# Mutational analysis of an antibody Fv designed against a *Cohnella* cupredoxin domain-containing protein

The target, a cupredoxin domain-containing protein from *Cohnella*: MAARKWGLTAAVWTMAAALLLAGCGGGEDRKANAPADDSAPSASSAAASDVKAVTIKASNFKFDQPEIRAAKGQTIELTLENEQGNHTLKIDGYEQTVKAGKTISFTADQAGEFEFYCDLMCGTGHADMVGKLIVE

The starting Fv, numbered sequentially along each chain: VH: QVQLQQSGAELARPGASVKLSCKASGYTFKHQGINWVKQRTGQGLEWIGEINVHRGITYYNEKFKGKATLTADKSSSTAYMQLSSLTSEDSAVYFCTRFRVINKDKNIVIEYWGQGTLVTVSA VL: QAVVTQESALTTSPGETVTLTCRSSTGAVTDNNHPNWVQEKPDHLFTGLIGGTSNREPGVPARFSGSLIGDKAALTITGAQTEDEAIYFCALFLNQQEVFGGGTKLTVL

Computed backbone of the complex, before any changes:
Amino acid sequence: MAARKWGLTAAVWTMAAALLLAGCGGGEDRKANAPADDSAPSASSAAASDVKAVTIKASNFKFDQPEIRAAKGQTIELTLENEQGNHTLKIDGYEQTVKAGKTISFTADQAGEFEFYCDLMCGTGHADMVGKLIVE
Amino acid sequence: QVQLQQSGAELARPGASVKLSCKASGYTFKHQGINWVKQRTGQGLEWIGEINVHRGITYYNEKFKGKATLTADKSSSTAYMQLSSLTSEDSAVYFCTRFRVINKDKNIVIEYWGQGTLVTVSA
Amino acid sequence: QAVVTQESALTTSPGETVTLTCRSSTGAVTDNNHPNWVQEKPDHLFTGLIGGTSNREPGVPARFSGSLIGDKAALTITGAQTEDEAIYFCALFLNQQEVFGGGTKLTVL
């Protein structure tokens, strides 16, 4: 008598990385599936869904968002758009620089407050183009 | 209510250096640039460079690279300009200024000029 | 190396309208060149008038206005007064630098 299966429920408890794993769900009567040990809960692609996309618009002499908030460990995709003038954006502490029309991606792996500013001489208000990245 | 107060006149010999100061008072914007401008007698104005007093970041007119060095002390709100290897071409009045700044939200920086510092270079 | 050109001298009379111009060697002047106008009176008394093309400093009389006319920045004095006799400098942001014009000596007779 062939026992099925593997295939029916097997995939279910693969990768339930538990790490924490919370085991498979759904065992049916018969064979409990078990062993949590391997049953790490599946590592979801939650990391991909945790990307924070931010677009900052730069004008003379202002960034449209003076503050970016992120959770520690969150990935940030930061785009700079020039509405007026020619600007760049540099983030202290993360050593990230964004040129106009470009997107960078970085992980906010340090908690704290980090200034960002225009790193290209852009005119009389250049020194006043500042904002904060807040990672908590 | 003077906003930018400059150091006194300098008399120097060719080849020497002088260091001019510009103290900002009543100044509340920590990230604003201080600009330096040269005026020779009978001639127009030349922009020398800008320093952000808070961050210490500098930008120079290419003509003045190697001639002028901009520094700042943010604790005293003072900007400095050192002129090195002086020649008679460096004899001028030097101003520190904060240019007017208007942005999309009209966060206005009122333009201020220091009173000027005369530098005379003579043999 | 960019050059900013102004009229060297202009003469007007009280009550007249006079326009000072500011031309760039690099091309047409736009708002991204941040035209700035400053007045010099004796002895080295600099007063900011206009920034960002047309934005008047607080306390500057309404007879002073800034604009772009054709390819140039312009400072217009509508109803000139004898105290307007001064040297007027423009500055433009060109190629990542501030560049001053040679100044216009305005005489009001």
């Amino acid at each position: 008598m062939a026992a099925r299966k593997w295939g029916l429920t097997a995939a279910v408890w693969t990768m339930a990385a538990a790490l924490l794993l919370a085991g498979c769900g759904g065992g049916e009567d018969r064979k409990a599936n078990a062993p949590a040990d391997d049953s790490a809960p599946s590592a979801s692609s939650a990391a991909a869904s945790d990307v924070k996309a931010v677009t900052i618009k730069a004008s003379n002499f202002k960034f449209d968002q003076p503050e970016i908030r992120a959770a520690k460990g969150q990935t940030i995709e930061l785009t700079l758009e020039n509405e007026q003038g020619n600007h760049t954006l540099k983030i202290d502490g993360y050593e990230q620089t964004v040129k106009a029309g470009k997107t960078i991606s970085f992980t906010a792996d340090q908690a704290g407050e980090f200034e960002f500013y225009c790193d290209l001489m852009c005119g009389t208000g250049h020194a006043d183009m500042v904002g904060k990245l807040i990672v908590e | 209510q003077v906003q930018l107060q400059q150091s006194g006149a300098e008399l120097a010999r060719p080849g020497a250096s002088v260091k001019l100061s510009c103290k900002a008072s009543g100044y509340t914007f920590k990230h604003q640039g201080i600009n330096w401008v040269k005026q020779r007698t009978g001639q127009g104005l030349e922009w020398i460079g800008e320093i952000n007093v808070h961050r210490g970041i500098t930008y120079y007119n290419e003509k003045f690279k190697g001639k002028a060095t901009l520094t700042a002390d943010k604790s005293s709100s003072t900007a400095y300009m050192q002129l090195s290897s002086l020649t008679s071409e460096d004899s001028a009045v030097y101003f520190c200024t904060r240019f007017r700044v208007i942005n999309k939200d009209k966060n206005i920086v009122i333009e201020y000029w220091g009173q000027g510092t005369l530098v005379t270079v003579s043999a | 190396q960019a050059v900013v050109t102004q009229e060297s001298a202009l003469t007007t009379s009280p009550g007249e309208t006079v326009t000072l111009t500011c031309r760039s060697s690099t091309g047409a002047v736009t708002d991204n060149n941040h035209p700035n106008w400053v007045q010099e009176k004796p002895d080295h008394l600099f007063t900011g008038l206009i920034g960002g093309t047309s934005n008047r400093e607080p306390g500057v009389p309404a007879r002073f206005s800034g604009s772009l006319i054709g390819d140039k920045a312009a400072l217009t004095i509508t109803g000139a007064q004898t105290e307007d006799e001064a040297i007027y400098f423009c500055a433009l942001f060109l190629n990542q630098q501030e560049v001053f014009g040679g100044g216009t000596k305005l005489t009001v007779l």

All structures here are predicted, and each mutation's effect is inferred from a computed interface score rather than measured.

## CDR-H2 and the surrounding loops

The first mutant combines VH N52H and VH D105W. VH Asn52 grazes the target's Ala127, while VH Asp105 forms a salt bridge with its Lys62. The mutant is inferior to the starting design by the score. No reliable pose emerges, but tryptophan cannot supply the negative charge that pairs with Lys62, which may contribute.

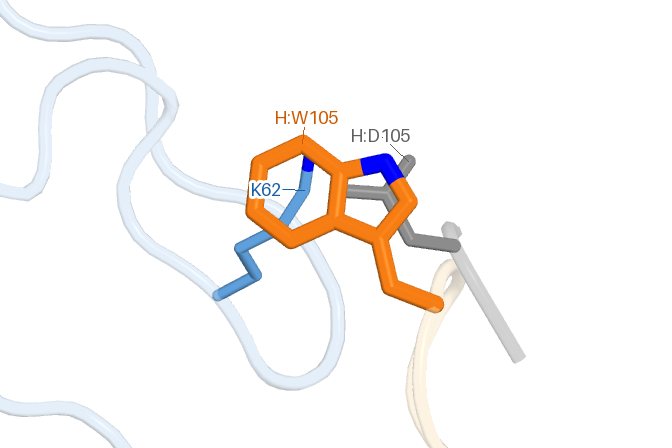
VH D105W beside Lys62, with the old side chain gray, the new one orange and the target blue. Here and below, any dashes link polar atoms that lie close in one sampled model; the description keeps to bonds found in a majority of the models.

VH Q32K alters a residue that brushes the target's Ala127, and the accompanying VH Y59M replaces a tyrosine that lies against Met121 and His126, hydrogen bonding to the latter. By the score, this pair is far inferior. Its pose is too uncertain to interpret, although losing both the ring and the hydroxyl of VH Tyr59 is a plausible cause.

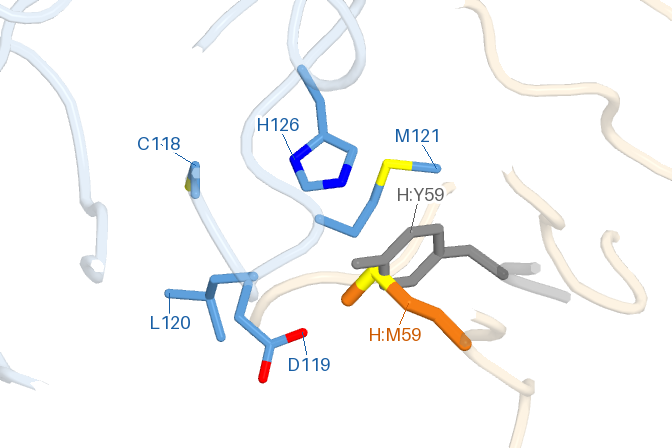
VH Y59M with the target's Cys118 to Met121 and His126.

VH H54W and VL F93L follow. VH His54 only skims the target's Glu115, whereas VL Phe93 covers Met121, Cys122 and Gly123. The score rates the mutant inferior. The binder shifts, VH Trp54 finds no stable partner, VL Leu93 misses Gly123, and VH Glu50 leaves Met121. Leucine may cover this stretch less well than a flat ring.

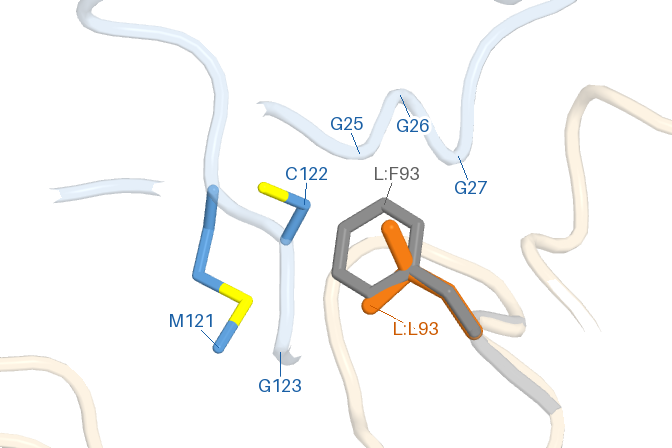
VL F93L with the target's Met121 to Gly123 and Gly25 to Gly27, the old binder superimposed on the new pose.

## The VL loops and the target's Met121–Thr124 segment

VL H34Q is paired with VL E98F. VL His34 rests on the target's Asn60 and Phe61, and VL Glu98 has only a marginal contact with Thr124. This mutant is superior by the score and becomes the running best. In an adjusted pose, VL Gln34 keeps the Phe61 contact and hydrogen bonds to the backbone of Cys122 and Thr124, while VL Phe98 spreads across Met121, Gly123 and Thr124. An amide suits exposed backbone, and a ring can lie close to glycine, so either mutation could be responsible.

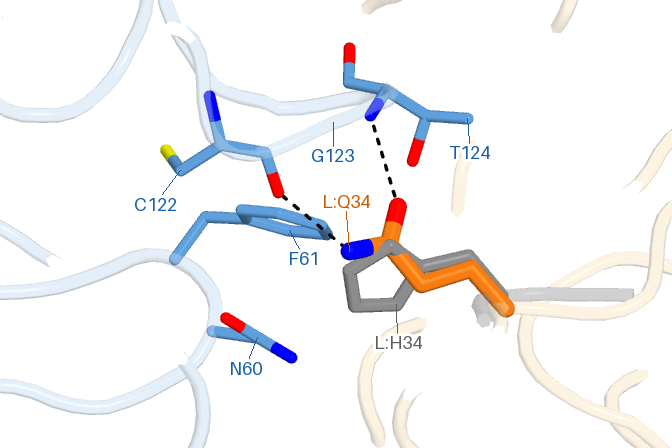
VL H34Q with the target's Asn60, Phe61 and Cys122 to Thr124.

Two arginines change in VH R55A and VH R100K. VH Arg55 forms salt bridges with the target's Asp92 and Glu115 and leans on Tyr117; VH Arg100 has no persistent contact. The result is inferior to the running best by the score. As the pose moves, VH Ala55 holds nothing, VH Lys100 grazes Asp128, and VH Lys104 settles against Asp128. These additions probably cannot offset the lost salt bridges.

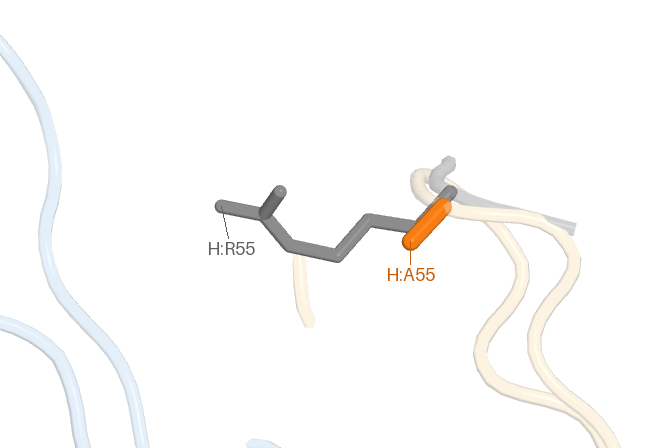
VH R55A, the old binder superimposed on the new pose, with no target residue near enough to draw.

VH H31Y replaces a histidine that hydrogen bonds to the target's Glu115 and touches Val130, while VL F98Y adds a hydroxyl to the ring over Met121, Gly123 and Thr124. The score finds this combination inferior. VH Tyr31 meets Asp128 instead, and VL Tyr98 keeps Gly123 and bonds to the Thr124 backbone but loses Met121. The shifted pose brings VH Glu50 from Met121 to Thr124 and VH Asn52 onto Ala127, but separates VH Arg55 from Asp92 and Tyr117, apparently a poor exchange.

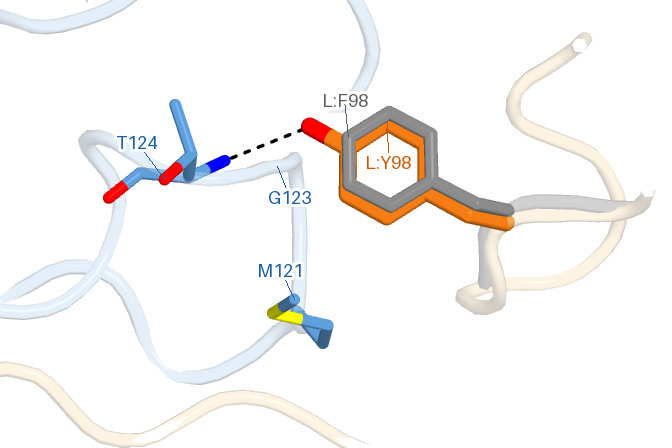
VL F98Y with the target's Met121, Gly123 and Thr124, the old binder superimposed on the new pose.

## CDR-H3 and its neighbours

VH R100D and VH I108K alter two residues without lasting target contacts. The mutant is superior by the score, and both mutations carry forward. VH Asp100 just reaches the target's Asp128, VH Lys108 remains unengaged, and VL Asn32 gains a hydrogen bond to Gln84. The mutated residues' contacts do not explain the gain, which may be indirect.

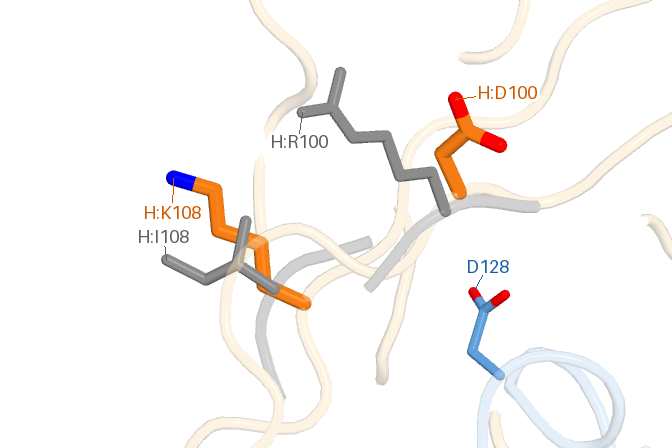
VH R100D and VH I108K with the target's Asp128.

VL Q34Y and VL F93D act on the same target loop. VL Gln34 bonds to its backbone and touches Phe61 and Gly123, while VL Phe93 spans Met121 to Gly123. This mutant proves far inferior by the score. VL Tyr34 contacts Phe61 and Thr124 without those bonds, and VL Asp93 retains only Gly123. The pose changes, letting VH Asn107 bond to the Asn60 and Phe61 backbone but taking VL Phe98 off Met121 and Gly123. Lost hydrogen bonds and lost nonpolar cover probably both matter.

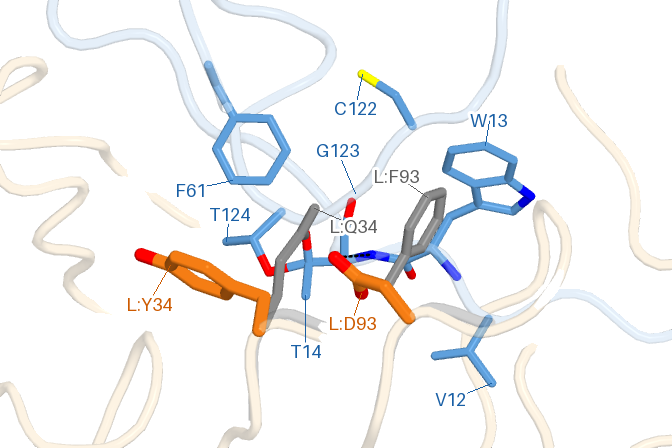
VL F93D and VL Q34Y with the target's Phe61, Cys122 to Thr124 and Val12 to Thr14, the old binder superimposed on the new pose.

VH N107R lengthens a residue lying against the target's Phe61, and VL F98G removes the ring from Met121, Gly123 and Thr124. By the score, the pair is inferior. VH Arg107 merely brushes Asn60 and Gln84, and VL Gly98 has no stable contact. The binder moves, breaking the VL Asn32 bond to Gln84 and a salt bridge between VH Lys30 and Glu115. The missing ring is a likely contributor.

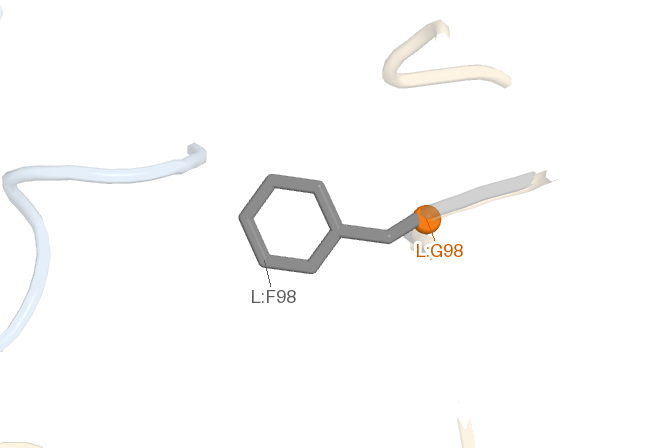
VL F98G, the old binder superimposed on the new pose, with no target residue within drawing range.

VH N52G removes a side chain that grazes the target's Ala127, while VL F93H puts a polar ring in place of the one covering Met121 to Gly123. The score places this mutant as inferior to the running best. VH Gly52 is unengaged, and VL Asn32 loses Gln84. VL His93 bonds to the Met121 and Gly123 backbone and lies against Cys122 and Gly123, but no longer packs against Met121. Broad nonpolar contact may be worth more here than extra hydrogen bonds.

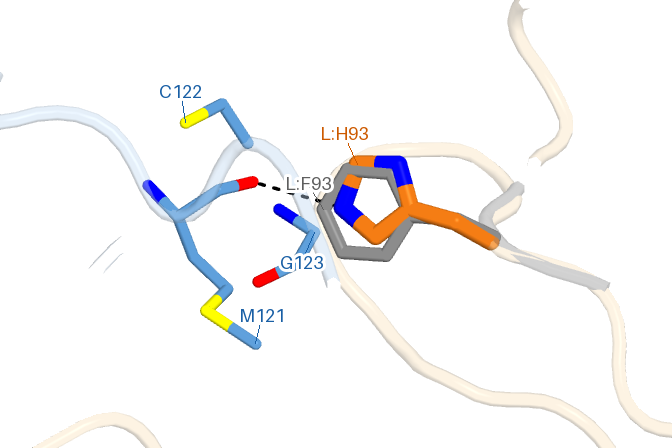
VL F93H with the target's Met121 to Gly123, the old binder superimposed on the new pose.

VH E111W and VL L94I change positions that have no regular contact with the target. Superior by the score, this mutant becomes the running best. Neither new side chain engages the target, but VH Lys104 gains a hydrogen bond to the Phe61 backbone and a salt bridge with Asp128. The mutations may help position CDR-H3, though their separate effects are unknown.

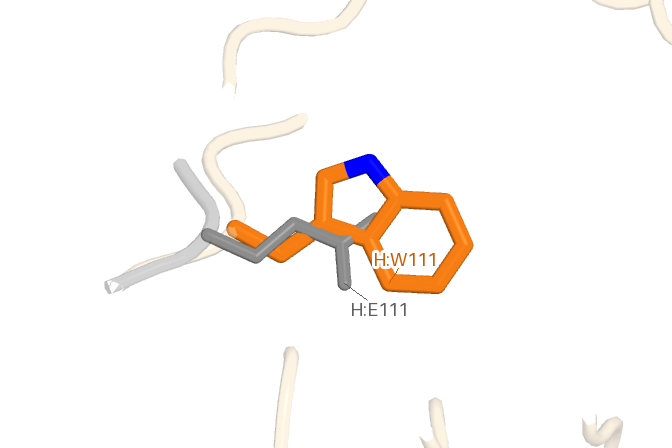
VH E111W, with no target residue close enough to show.

## Charged and aromatic contacts across the site

VH G33W adds bulk at a glycine that skims the target's Ala127. Its partner, VH K104Y, replaces the lysine that touches Phe61, bonds to the Phe61 and Asp128 backbone, and pairs with the Asp128 carboxylate. The outcome is far inferior by the score. VH Trp33 meets His126 and Ala127, while VH Tyr104 only rests on Asp128. VH Phe29 and VH Trp47 gain contacts, and the hydrogen bond to His126 passes from VH Tyr59 to VH Glu50. The added packing seems not to replace the lysine's polar network, and the tryptophan may also crowd the site.

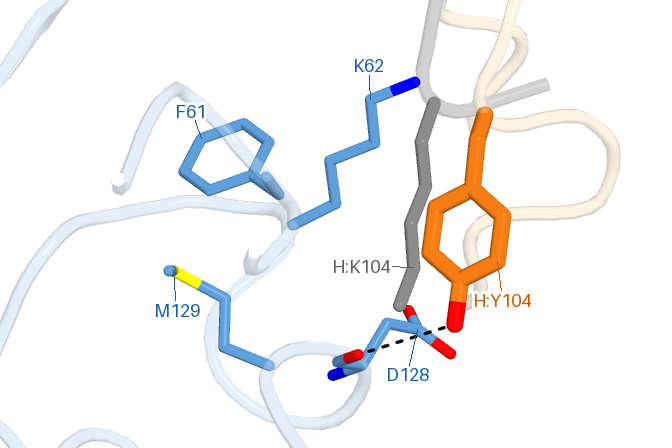
VH K104Y with the target's Phe61, Lys62, Asp128 and Met129.

VH R55M replaces the arginine that engages the target's Asp92, Glu115 and Tyr117, and VH N107D adds a charge at a residue now just touching Phe61. This mutant is inferior by the score. VH Met55 keeps Tyr117 but neither salt bridge, suggesting that length without charge is insufficient. VH Asp107 brushes Phe61 and Thr124, and VH Lys104 loses its salt bridge with Asp128.

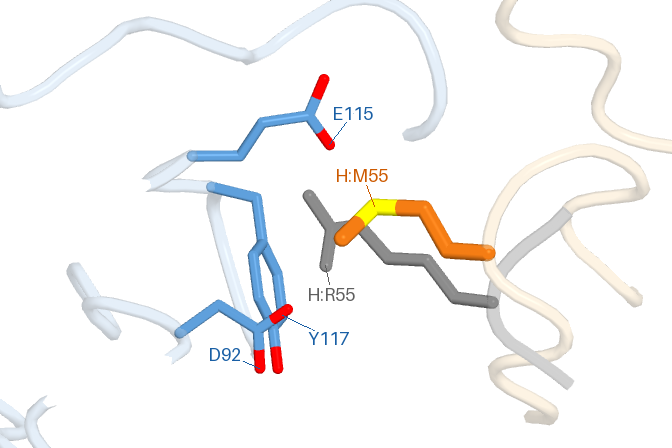
VH R55M with the target's Asp92, Glu115 and Tyr117.

VH R55G removes that same arginine side chain, while VL F93E substitutes an acid for the ring over the target's Met121 to Gly123. The score judges the pair far inferior. No dependable pose is predicted, plausibly because two separate anchors disappear together.

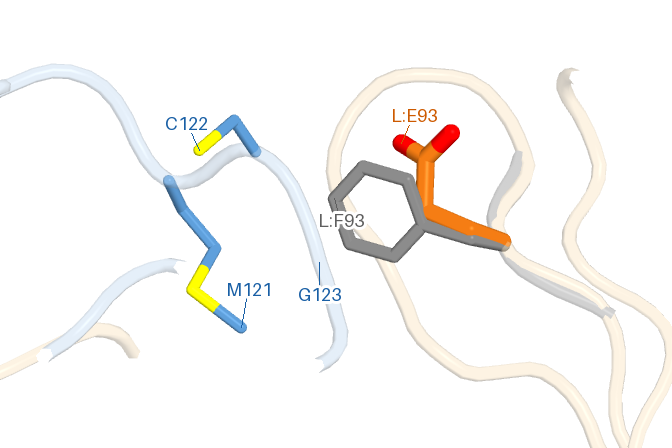
VL F93E with the target's Met121 to Gly123, the mutant superimposed on the earlier design's pose.

VL Q34H and VL F98E restore two starting residues, replacing the glutamine bonded to the target's Cys122 and Thr124 backbone and the ring across Met121, Gly123 and Thr124. By the score, the reversion is far inferior. VL His34 returns to Asn60 and Phe61, and VL Glu98 holds only Thr124, including a backbone hydrogen bond. VH Phe99 gains Phe61 and Gly125, but VH Asp100 approaches the like-charged Asp128, and the links from VH Ile57 to Tyr117, VH Lys104 to Asp128 and VL Asn32 to Gln84 weaken or vanish. This supports the value of the glutamine and phenylalanine as a pair without separating them.

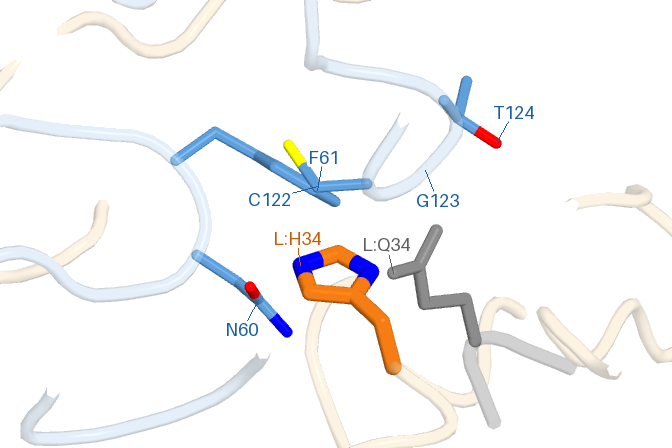
VL Q34H with the target's Asn60, Phe61 and Cys122 to Thr124.

## The interface as a whole

The best design carries VL H34Q, L94I and E98F with VH R100D, I108K and E111W. It is far superior to the start by the score, and its interface is predicted with confidence.

Its sequence is: VH: QVQLQQSGAELARPGASVKLSCKASGYTFKHQGINWVKQRTGQGLEWIGEINVHRGITYYNEKFKGKATLTADKSSSTAYMQLSSLTSEDSAVYFCTRFDVINKDKNKVIWYWGQGTLVTVSA VL: QAVVTQESALTTSPGETVTLTCRSSTGAVTDNNQPNWVQEKPDHLFTGLIGGTSNREPGVPARFSGSLIGDKAALTITGAQTEDEAIYFCALFINQQFVFGGGTKLTVL

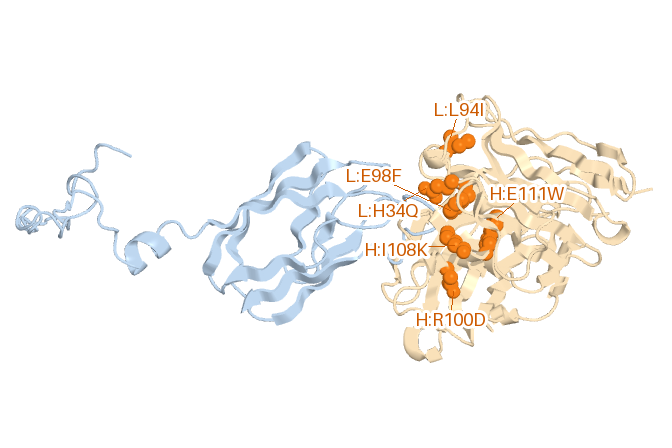
The final complex, with the target pale blue, the binder pale orange and side chains that differ from the start as orange spheres.

The predictions favor nonpolar aromatic cover over the target's Met121–Thr124 segment, supplied by phenylalanines at VL 93, VL 98 and VH 99. Beside them, they favor an amide at VL 34 to bond to the loop's backbone, and a tyrosine at VH 59 to lie on Met121 and His126 while bonding to Asp119 and His126.

Around this centre, the favored design matches the target's charges: VH Arg55 meets Asp92 and Glu115, VH Lys30 meets Glu115, VH Lys104 meets Asp128, and VH Asp105 meets Lys62. VH His31 adds a hydrogen bond to Glu115, and VH Ile57 provides nonpolar contact with Tyr117.

Because every mutant changes two residues, these preferences remain inferences. The predictions argue against neutral residues at VH 55 or VH 104, aromatic rings at VL 34, and smaller or more polar replacements at VL 93 and VL 98, especially acids. They favor preserving these anchors while exploring nearby positions that do not themselves grip the target.